# Residue replacements in a minibinder against a ferric uptake regulator

The target was the ferric uptake regulation protein from Betaproteobacteria.

Target sequence: MRPAPMDARERDSRDPALSATGLRLTQPRLRILEIFRDSPVRHLSAEDVHRRALELGLDIGLPTVYRVLGQFEQARLLLRSQLEGLRAVYELNPGDHHDHLVCVRCGRVEEFADAQIEARQEAVARQRGFELQHHRLALFGLCADCARLPREGGPQD

Starting design, 67 residues: SRFRSYIRKMTREELRELVRRYLRRGARVKVRRLRNSILILVFMRGRLYMLAAIERDGSVEVVEFPQ

Predicted complex (target, then binder):
């Protein structure tokens, strides 16, 4: 009877640092960001980015472009859009709030963005076979000031 | 050869001073919190001027884009 040696992969999978994710700056990532920033066209496909990289003399292959675009989308540096049957296109995410809270009583509008809601929206779409491109979300209710007011009453008769 | 942006390392204090200089110029600063890092983005008139990544180990990498 001999105990099997522990697989180095098993040790690595238990290390919390190896299970974590982040976005580190690298030369390919920098160059791809520059392509988006300097492009006269706001929406670029992966093939567009790769073509521009080749025109600029960069040694960046198409698989690297796909990987970086996916990483940038996950980090919300880029927004991805795809219509059925067409290539996905990407654009810089300006970081503006896209979602709204609307008070139905006074009409107050507040902008918000919540990464957990966005992640859940992506998961729901993926579970149903959709590739989520973007969303519009408005939540309707009462603002804090209106929620404190007494219920407006009138004769119910 | 036409790229003028470089990845630079700096301290957190140097980053704060850099961001402060952008803020005095009317920049908008956005923060993206990732699992292992914090991204700081600086925009002026809708265009990206700076991206910084702060890792959990405290290292800071910054790129500034030309005007």
């Amino acid at each position: 009877m001999r105990p099997a040696p522990m697989d180095a992969r098993e040790r690595d999978s238990r290390d919390p640092a190896l299970s974590a994710t982040g976005l580190r700056l690298t030369q390919p990532r920098l160059r791809i960001l520059e392509i988006f920033r300097d492009s006269p066209v706001r929406h670029l496909s992966a093939e567009d980015v790769h073509r521009r990289a080749l025109e600029l003399g960069l040694d960046i292959g198409l698989p690297t472009v796909y990987r970086v675009l996916g990483q940038f989308e996950q980090a919300r540096l880029l927004l991805r859009s795809q219509l059925e049957g067409l290539r996905a296109v990407y654009e810089l995410n300006p970081g503006d709030h896209h979602d709204h809270l609307v008070c139905v009583r006074c009409g107050r509008v507040e902008e918000f963005a919540d990464a957990q809601i966005e992640a859940r929206q992506e998961a729901v779409a993926r579970q149903r076979g959709f590739e989520l491109q973007h969303h519009r979300l408005a939540l309707f209710g009462l603002c804090a000031d209106c929620a404190r007011l007494p219920r407006e009453g009138g004769p119910q008769d | 050869s036409r790229f003028r942006s470089y990845i630079r390392k700096m301290t957190r204090e140097e980053l704060r001073e850099l961001v402060r200089r952008y803020l005095r110029r009317g920049a908008r600063v956005k923060v993206r919190r990732l699992r292992n890092s914090i991204l700081i983005l600086v925009f002026m008139r809708g265009r990206l001027y700076m991206l910084a990544a702060i890792e959990r180990d405290g290292s800071v990498e910054v790129v500034e884009f030309p005007q």

All structures and binding outcomes here were computed, not measured.

The binder's Phe3, Ser5 and Ile7 lay along the target helix around Leu30, which its Val63 and Phe65 also met. On the binder's strands, Leu39, Leu41 and Leu51 covered a hydrophobic patch formed by target Leu23, Leu25 and Leu77. Binder Ser37 and Glu61 hydrogen-bonded to the target backbone at Leu23 and Leu25, respectively.

## 1. F43W

Binder Phe43, on the second strand, rested against target Pro94. There was reason to expect that F43W strengthened binding. The tryptophan kept that contact and also reached target Leu92 and Asn93, so its larger ring probably helped by covering more surface. This candidate became the working design.

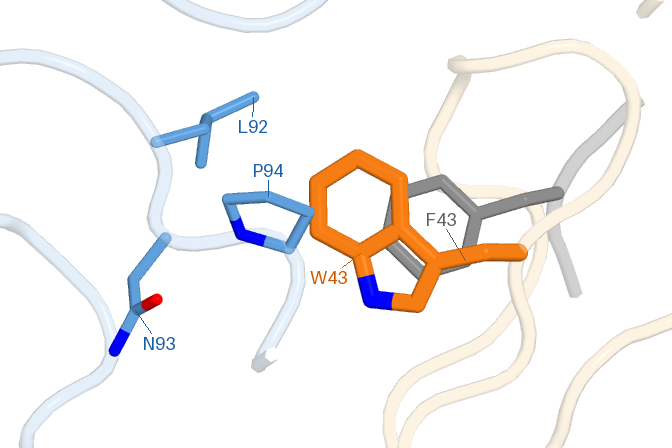
F43W beside target Leu92, Asn93 and Pro94, with the old side chain gray, the new one orange and target residues blue. Dashes in these pictures mark polar contacts in a single prediction; some don't hold up in repeat predictions, and the text doesn't count them.

## 2. E55Q

Binder Glu55, on the third strand, lay against target Arg24. With E55Q, the binder was predicted to hold the target more tightly. Glutamine stayed against Arg24 and added a hydrogen bond to the backbone of target Leu23. Its amide can donate a hydrogen bond where a carboxylate cannot, which likely explained the gain. E55Q was carried forward.

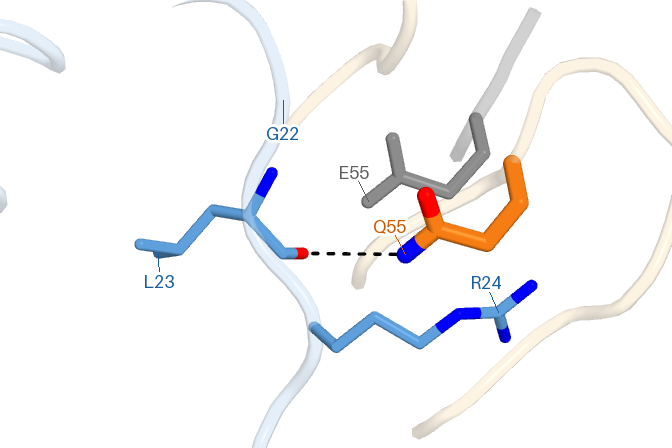
E55Q with target Gly22, Leu23 and Arg24.

## 3. K30T, L34I, L41N, F65W

Binder Lys30 grazed the target loop around Gly95, Leu34 met target Gly22 and Ala75, and Leu41 met target Leu77. Binder Phe65 sat against target Leu30, Leu33, Glu34 and Arg37. The candidate carrying these four replacements fell far short of the working design in predicted binding.

Trp65 kept the helix contacts and added a hydrogen bond to target Glu34, but neighboring binder Pro66 lost its backbone bond to target Arg37. Asn41 scarcely reached Leu77, and Ile34 lost Gly22. Any of these losses could have contributed.

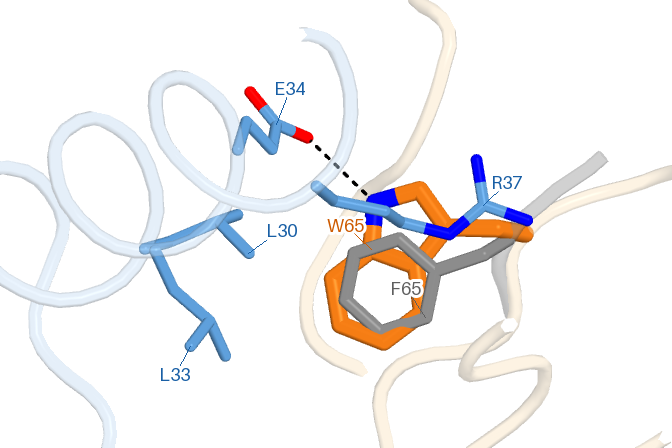
F65W with target Leu30, Leu33, Glu34 and Arg37.

## 4. Y6H, L23R, K30R, L41Q

Binder Tyr6 brushed target Leu30, while the binder's own Leu23, in its helix, had no steady target contact. Binder Lys30 skimmed target Pro94 through Asp96, and Leu41 touched target Leu77. Introduced together, the replacements were a predicted improvement for binding.

Arg30 hydrogen-bonded to the backbone of target Asn93 and settled against Pro94 and Gly95, while binder Arg32 gained a bond to the backbone of target Ala75. Contacts at the other three replaced positions were unchanged. The new bonds plausibly helped, though no single replacement could be credited. All four entered the working design.

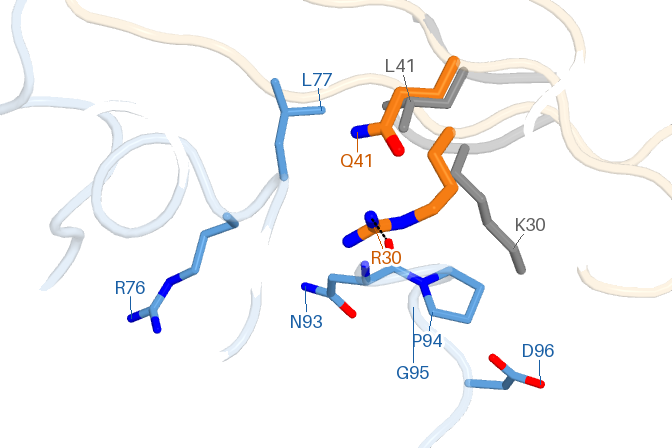
K30R and L41Q with target Arg76, Leu77 and Asn93 through Asp96.

## 5. F3D, I7E, L34I, Q55M

Binder Phe3 touched target Arg31 and Leu58, and Ile7 nestled among target Leu25, Thr26, Gln27 and Leu30. Binder Leu34 met target Gly22 and Ala75, and Gln55 bonded to target Leu23. By the model's reckoning, this candidate was a far weaker binder than the working design.

The pose shifted. Asp3 made no steady contact, Glu7 had only a hydrogen bond to Gln27, and Met55 lacked the backbone bond. Placing charges at two hydrophobic contact sites was a likely part of the cost.

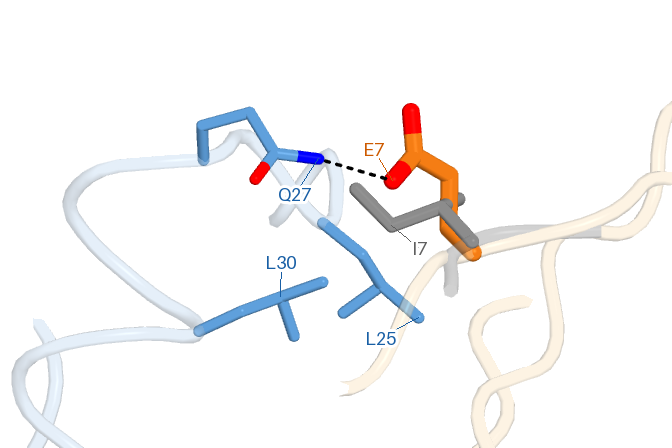
I7E with target Leu25, Gln27 and Leu30, the old binder overlaid on the new pose.

## 6. F3Y, A53L, Q55A, E61Y

Binder Phe3 met target Arg31 and Leu58, Ala53 touched target Leu25, and Gln55 bonded to target Leu23. Binder Glu61 formed a salt bridge with target Arg24 and a hydrogen bond to the Leu25 backbone. These replacements were expected to make binding far weaker.

The model could not place the binder with confidence, leaving no contacts to interpret. Three replacements faced the same target loop, suggesting a disturbed fit there.

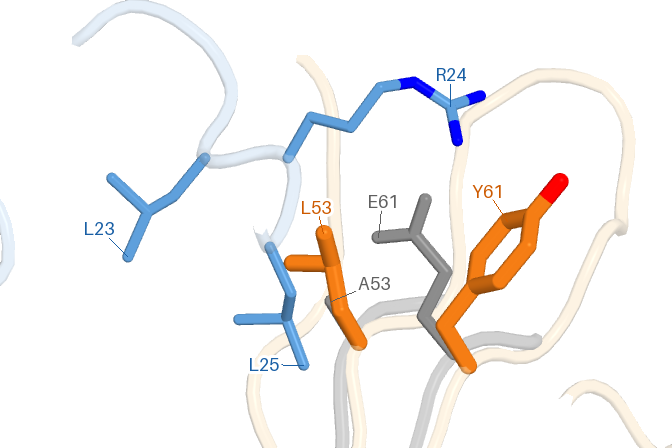
E61Y and A53L overlaid on the earlier pose, with target Leu23, Arg24 and Leu25.

## 7. D57E

Binder Asp57, in a loop, only just reached target Arg24. With D57E, the modelled binder appeared to bind about as tightly. The longer glutamate formed a salt bridge with Arg24, perhaps too exposed to water to add much. The working design kept Asp57.

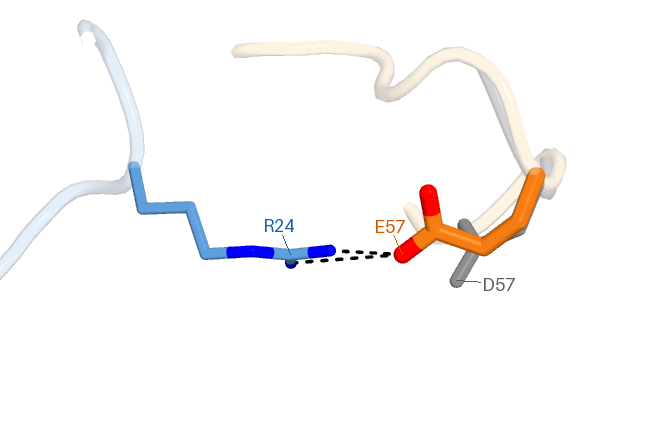
D57E with target Arg24, the old binder overlaid on the new pose.

## 8. A53L

Binder Ala53, on the third strand, set its methyl group against target Leu25. The candidate carrying A53L alone greatly underperformed the working design in predicted binding. No reliable pose emerged. Leucine was probably too bulky for the space, and this replacement could by itself have accounted for the outcome of candidate 6.

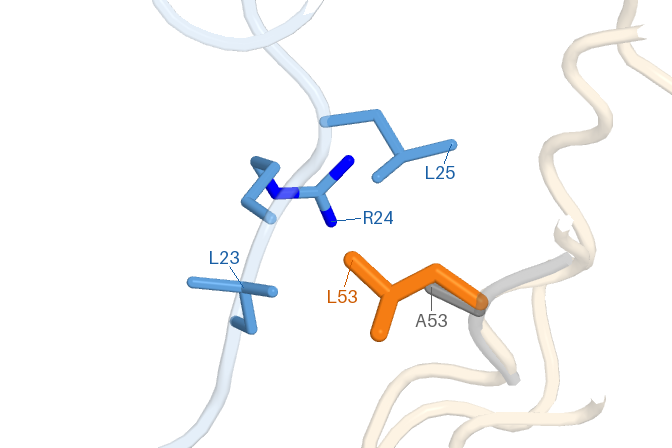
A53L overlaid on the earlier pose, with target Leu23, Arg24 and Leu25.

## 9. E61V

Binder Glu61, on the fourth strand, paired with target Arg24 and both touched and hydrogen-bonded to target Leu25. Introduced alone, E61V was a large predicted setback for binding.

Valine still touched Leu25 but could make neither polar interaction. The pose shifted, and binder Ala53 and Gln55 lost their hold on the same loop, suggesting that the glutamate anchored this region.

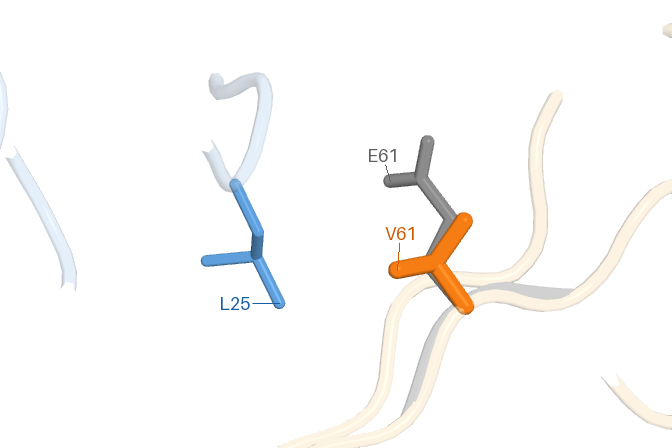
E61V with target Leu25, the old binder overlaid on the new pose.

## 10. R35E

Binder Arg35, in a loop, shared a backbone-to-backbone hydrogen bond with target Ala20. By the model's reckoning, the R35E candidate was about as good a binder as the working design. Glu35 merely brushed target Ser19 and Ala20, so neither that bond nor the positive charge seemed essential. Arg35 was retained.

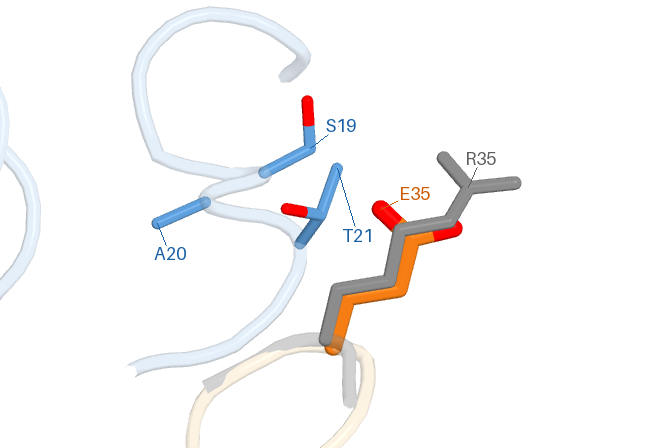
R35E with target Ser19, Ala20 and Thr21, the old binder overlaid on the new pose.

## 11. E61K

The carboxylate of binder Glu61 engaged target Arg24 and the Leu25 backbone. There was reason to expect that E61K made binding far weaker. The model found no dependable placement. Lysine cannot accept a hydrogen bond as glutamate does and would probably repel Arg24, consistent with the need for a carboxylate that E61V had suggested.

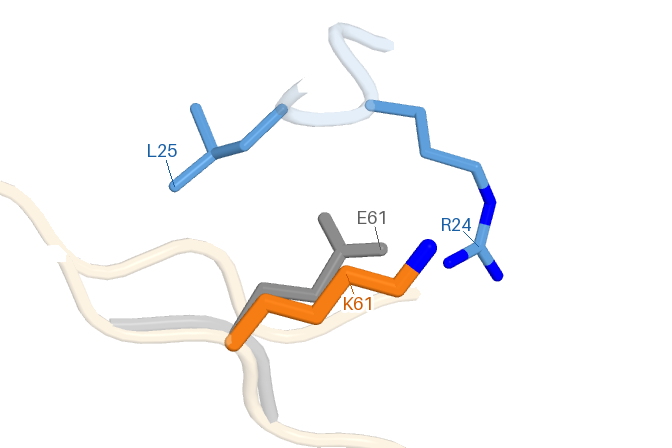
E61K overlaid on the earlier pose, with target Arg24 and Leu25.

## 12. L34P, R35M, A53S, E61L

Binder Leu34 touched target Gly22 and Ala75, Arg35 bonded to target Ala20, and Ala53 and Glu61 both met target Leu25. With these replacements, the binder was predicted to bind much less tightly.

It adopted a different pose, with Met35 against target Glu122 and Leu132, and Ser53 bonded to the backbone of target Ala75. Losing Glu61 was a plausible cause, although proline might also have distorted the binder's loop.

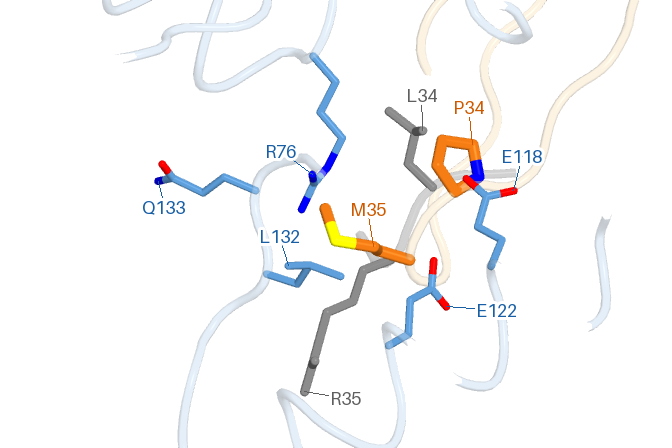
R35M and L34P with target Glu118, Glu122 and Leu132, the old binder overlaid on the new pose.

## 13. L34V, L48E, D57Y, P66W

Binder Leu34 lay against target Gly22 and Ala75, and Asp57 grazed target Arg24. The backbones of binder Leu48 and Pro66 both hydrogen-bonded to target Arg37. The candidate carrying these replacements trailed far behind the working design in computed binding. Its placement was too uncertain for contacts to explain the loss.

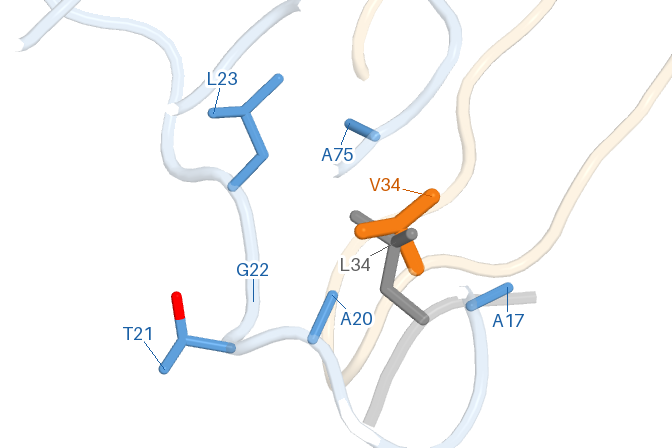
L34V overlaid on the earlier pose, with target Ala20 through Leu23 and Ala75.

## 14. H6Y, R30K, Q41L, W43F

These replacements restored four starting residues. Binder His6 had brushed target Leu30, Gln41 had touched target Leu77, and Arg30 and Trp43 had engaged target Asn93 and Pro94. Together, the reversions were a predicted setback for binding.

Lys30 kept only its contact with target Gly95, and binder Arg28 and Arg32 lost their bonds to the target backbone, although Phe43 still met the loop. The lost hydrogen bonds offered a likely explanation, without singling out one replacement.

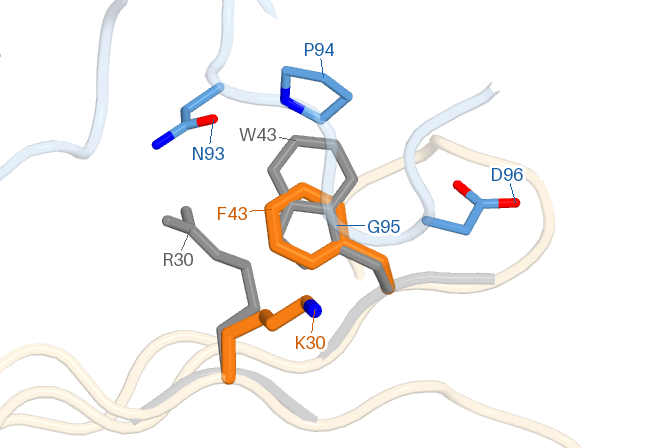
W43F and R30K with target Asn93 through Asp96, the old binder overlaid on the new pose.

## 15. R47K

Binder Arg47, on the third strand, sat near the like charge of target Arg37. The model rated the R47K candidate about level with the working design. Lysine made only glancing contact with Arg37 and kept the positive charge, so the balance probably changed little. Arg47 stayed.

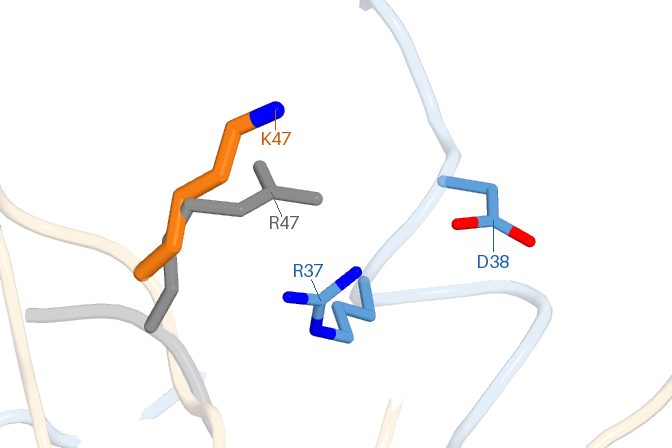
R47K with target Arg37 and Asp38.

## 16. R30W

Binder Arg30, on the first strand, bonded to the backbone of target Asn93 and lay against Pro94 and Gly95. R30W was expected to make binding neither stronger nor weaker.

Tryptophan kept the packing and bonded to the Pro94 backbone instead, while binder Arg47 regained a salt bridge with target Asp38. Either large, flat hydrogen-bond donor seemed to suit this loop. The replacement was not adopted.

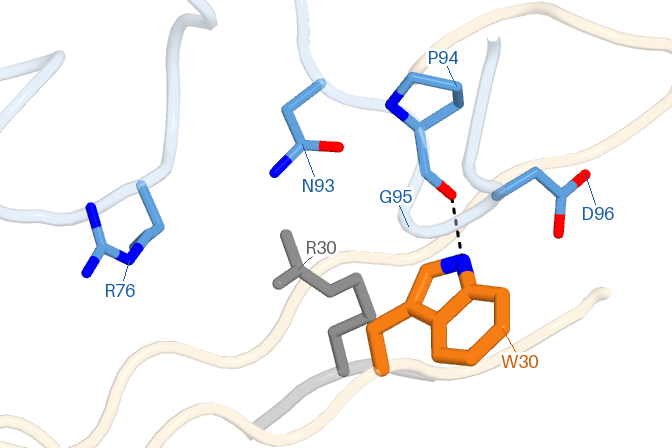
R30W with target Arg76 and Asn93 through Asp96.

## The final design and what the target favors

Candidate 4 was the best overall, with far stronger predicted binding than the start and a confidently modelled interface. It carried Y6H, L23R, K30R, L41Q, F43W and E55Q.

Final sequence: SRFRSHIRKMTREELRELVRRYRRRGARVRVRRLRNSILIQVWMRGRLYMLAAIQRDGSVEVVEFPQ

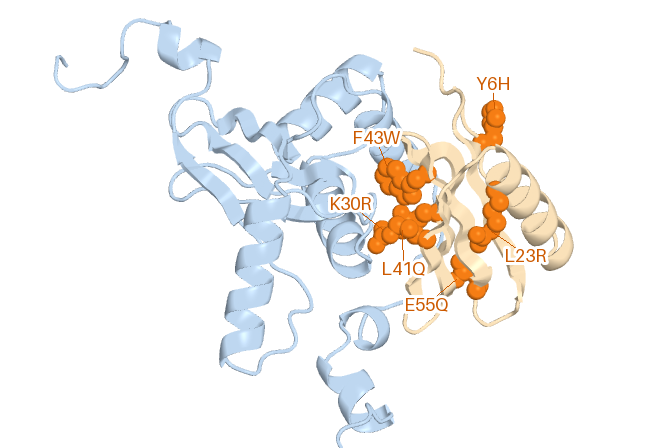
The final complex, with the target pale blue, the binder pale orange and side chains that differ from the start as orange spheres.

The predictions favored a close fit to the target loop from Leu23 to Leu25. This meant glutamate at binder position 61 for target Arg24 and the Leu25 backbone, a small alanine at 53, and glutamine at 55 to bond with the Leu23 backbone. Near target Pro94, they favored tryptophan at binder position 43 and accepted arginine or tryptophan at 30. Every improved design also kept binder Phe3, Ile7, Val63 and Phe65 along the target helix, and Leu39 and Leu51 over the hydrophobic patch, though none was tested alone.

The clearest things to avoid were a bulky leucine at binder position 53 and a nonpolar or positive side chain at 61. Acidic residues at 3 and 7 were disfavored only as part of a group, while the single replacements at 35, 47 and 57 made little predicted difference.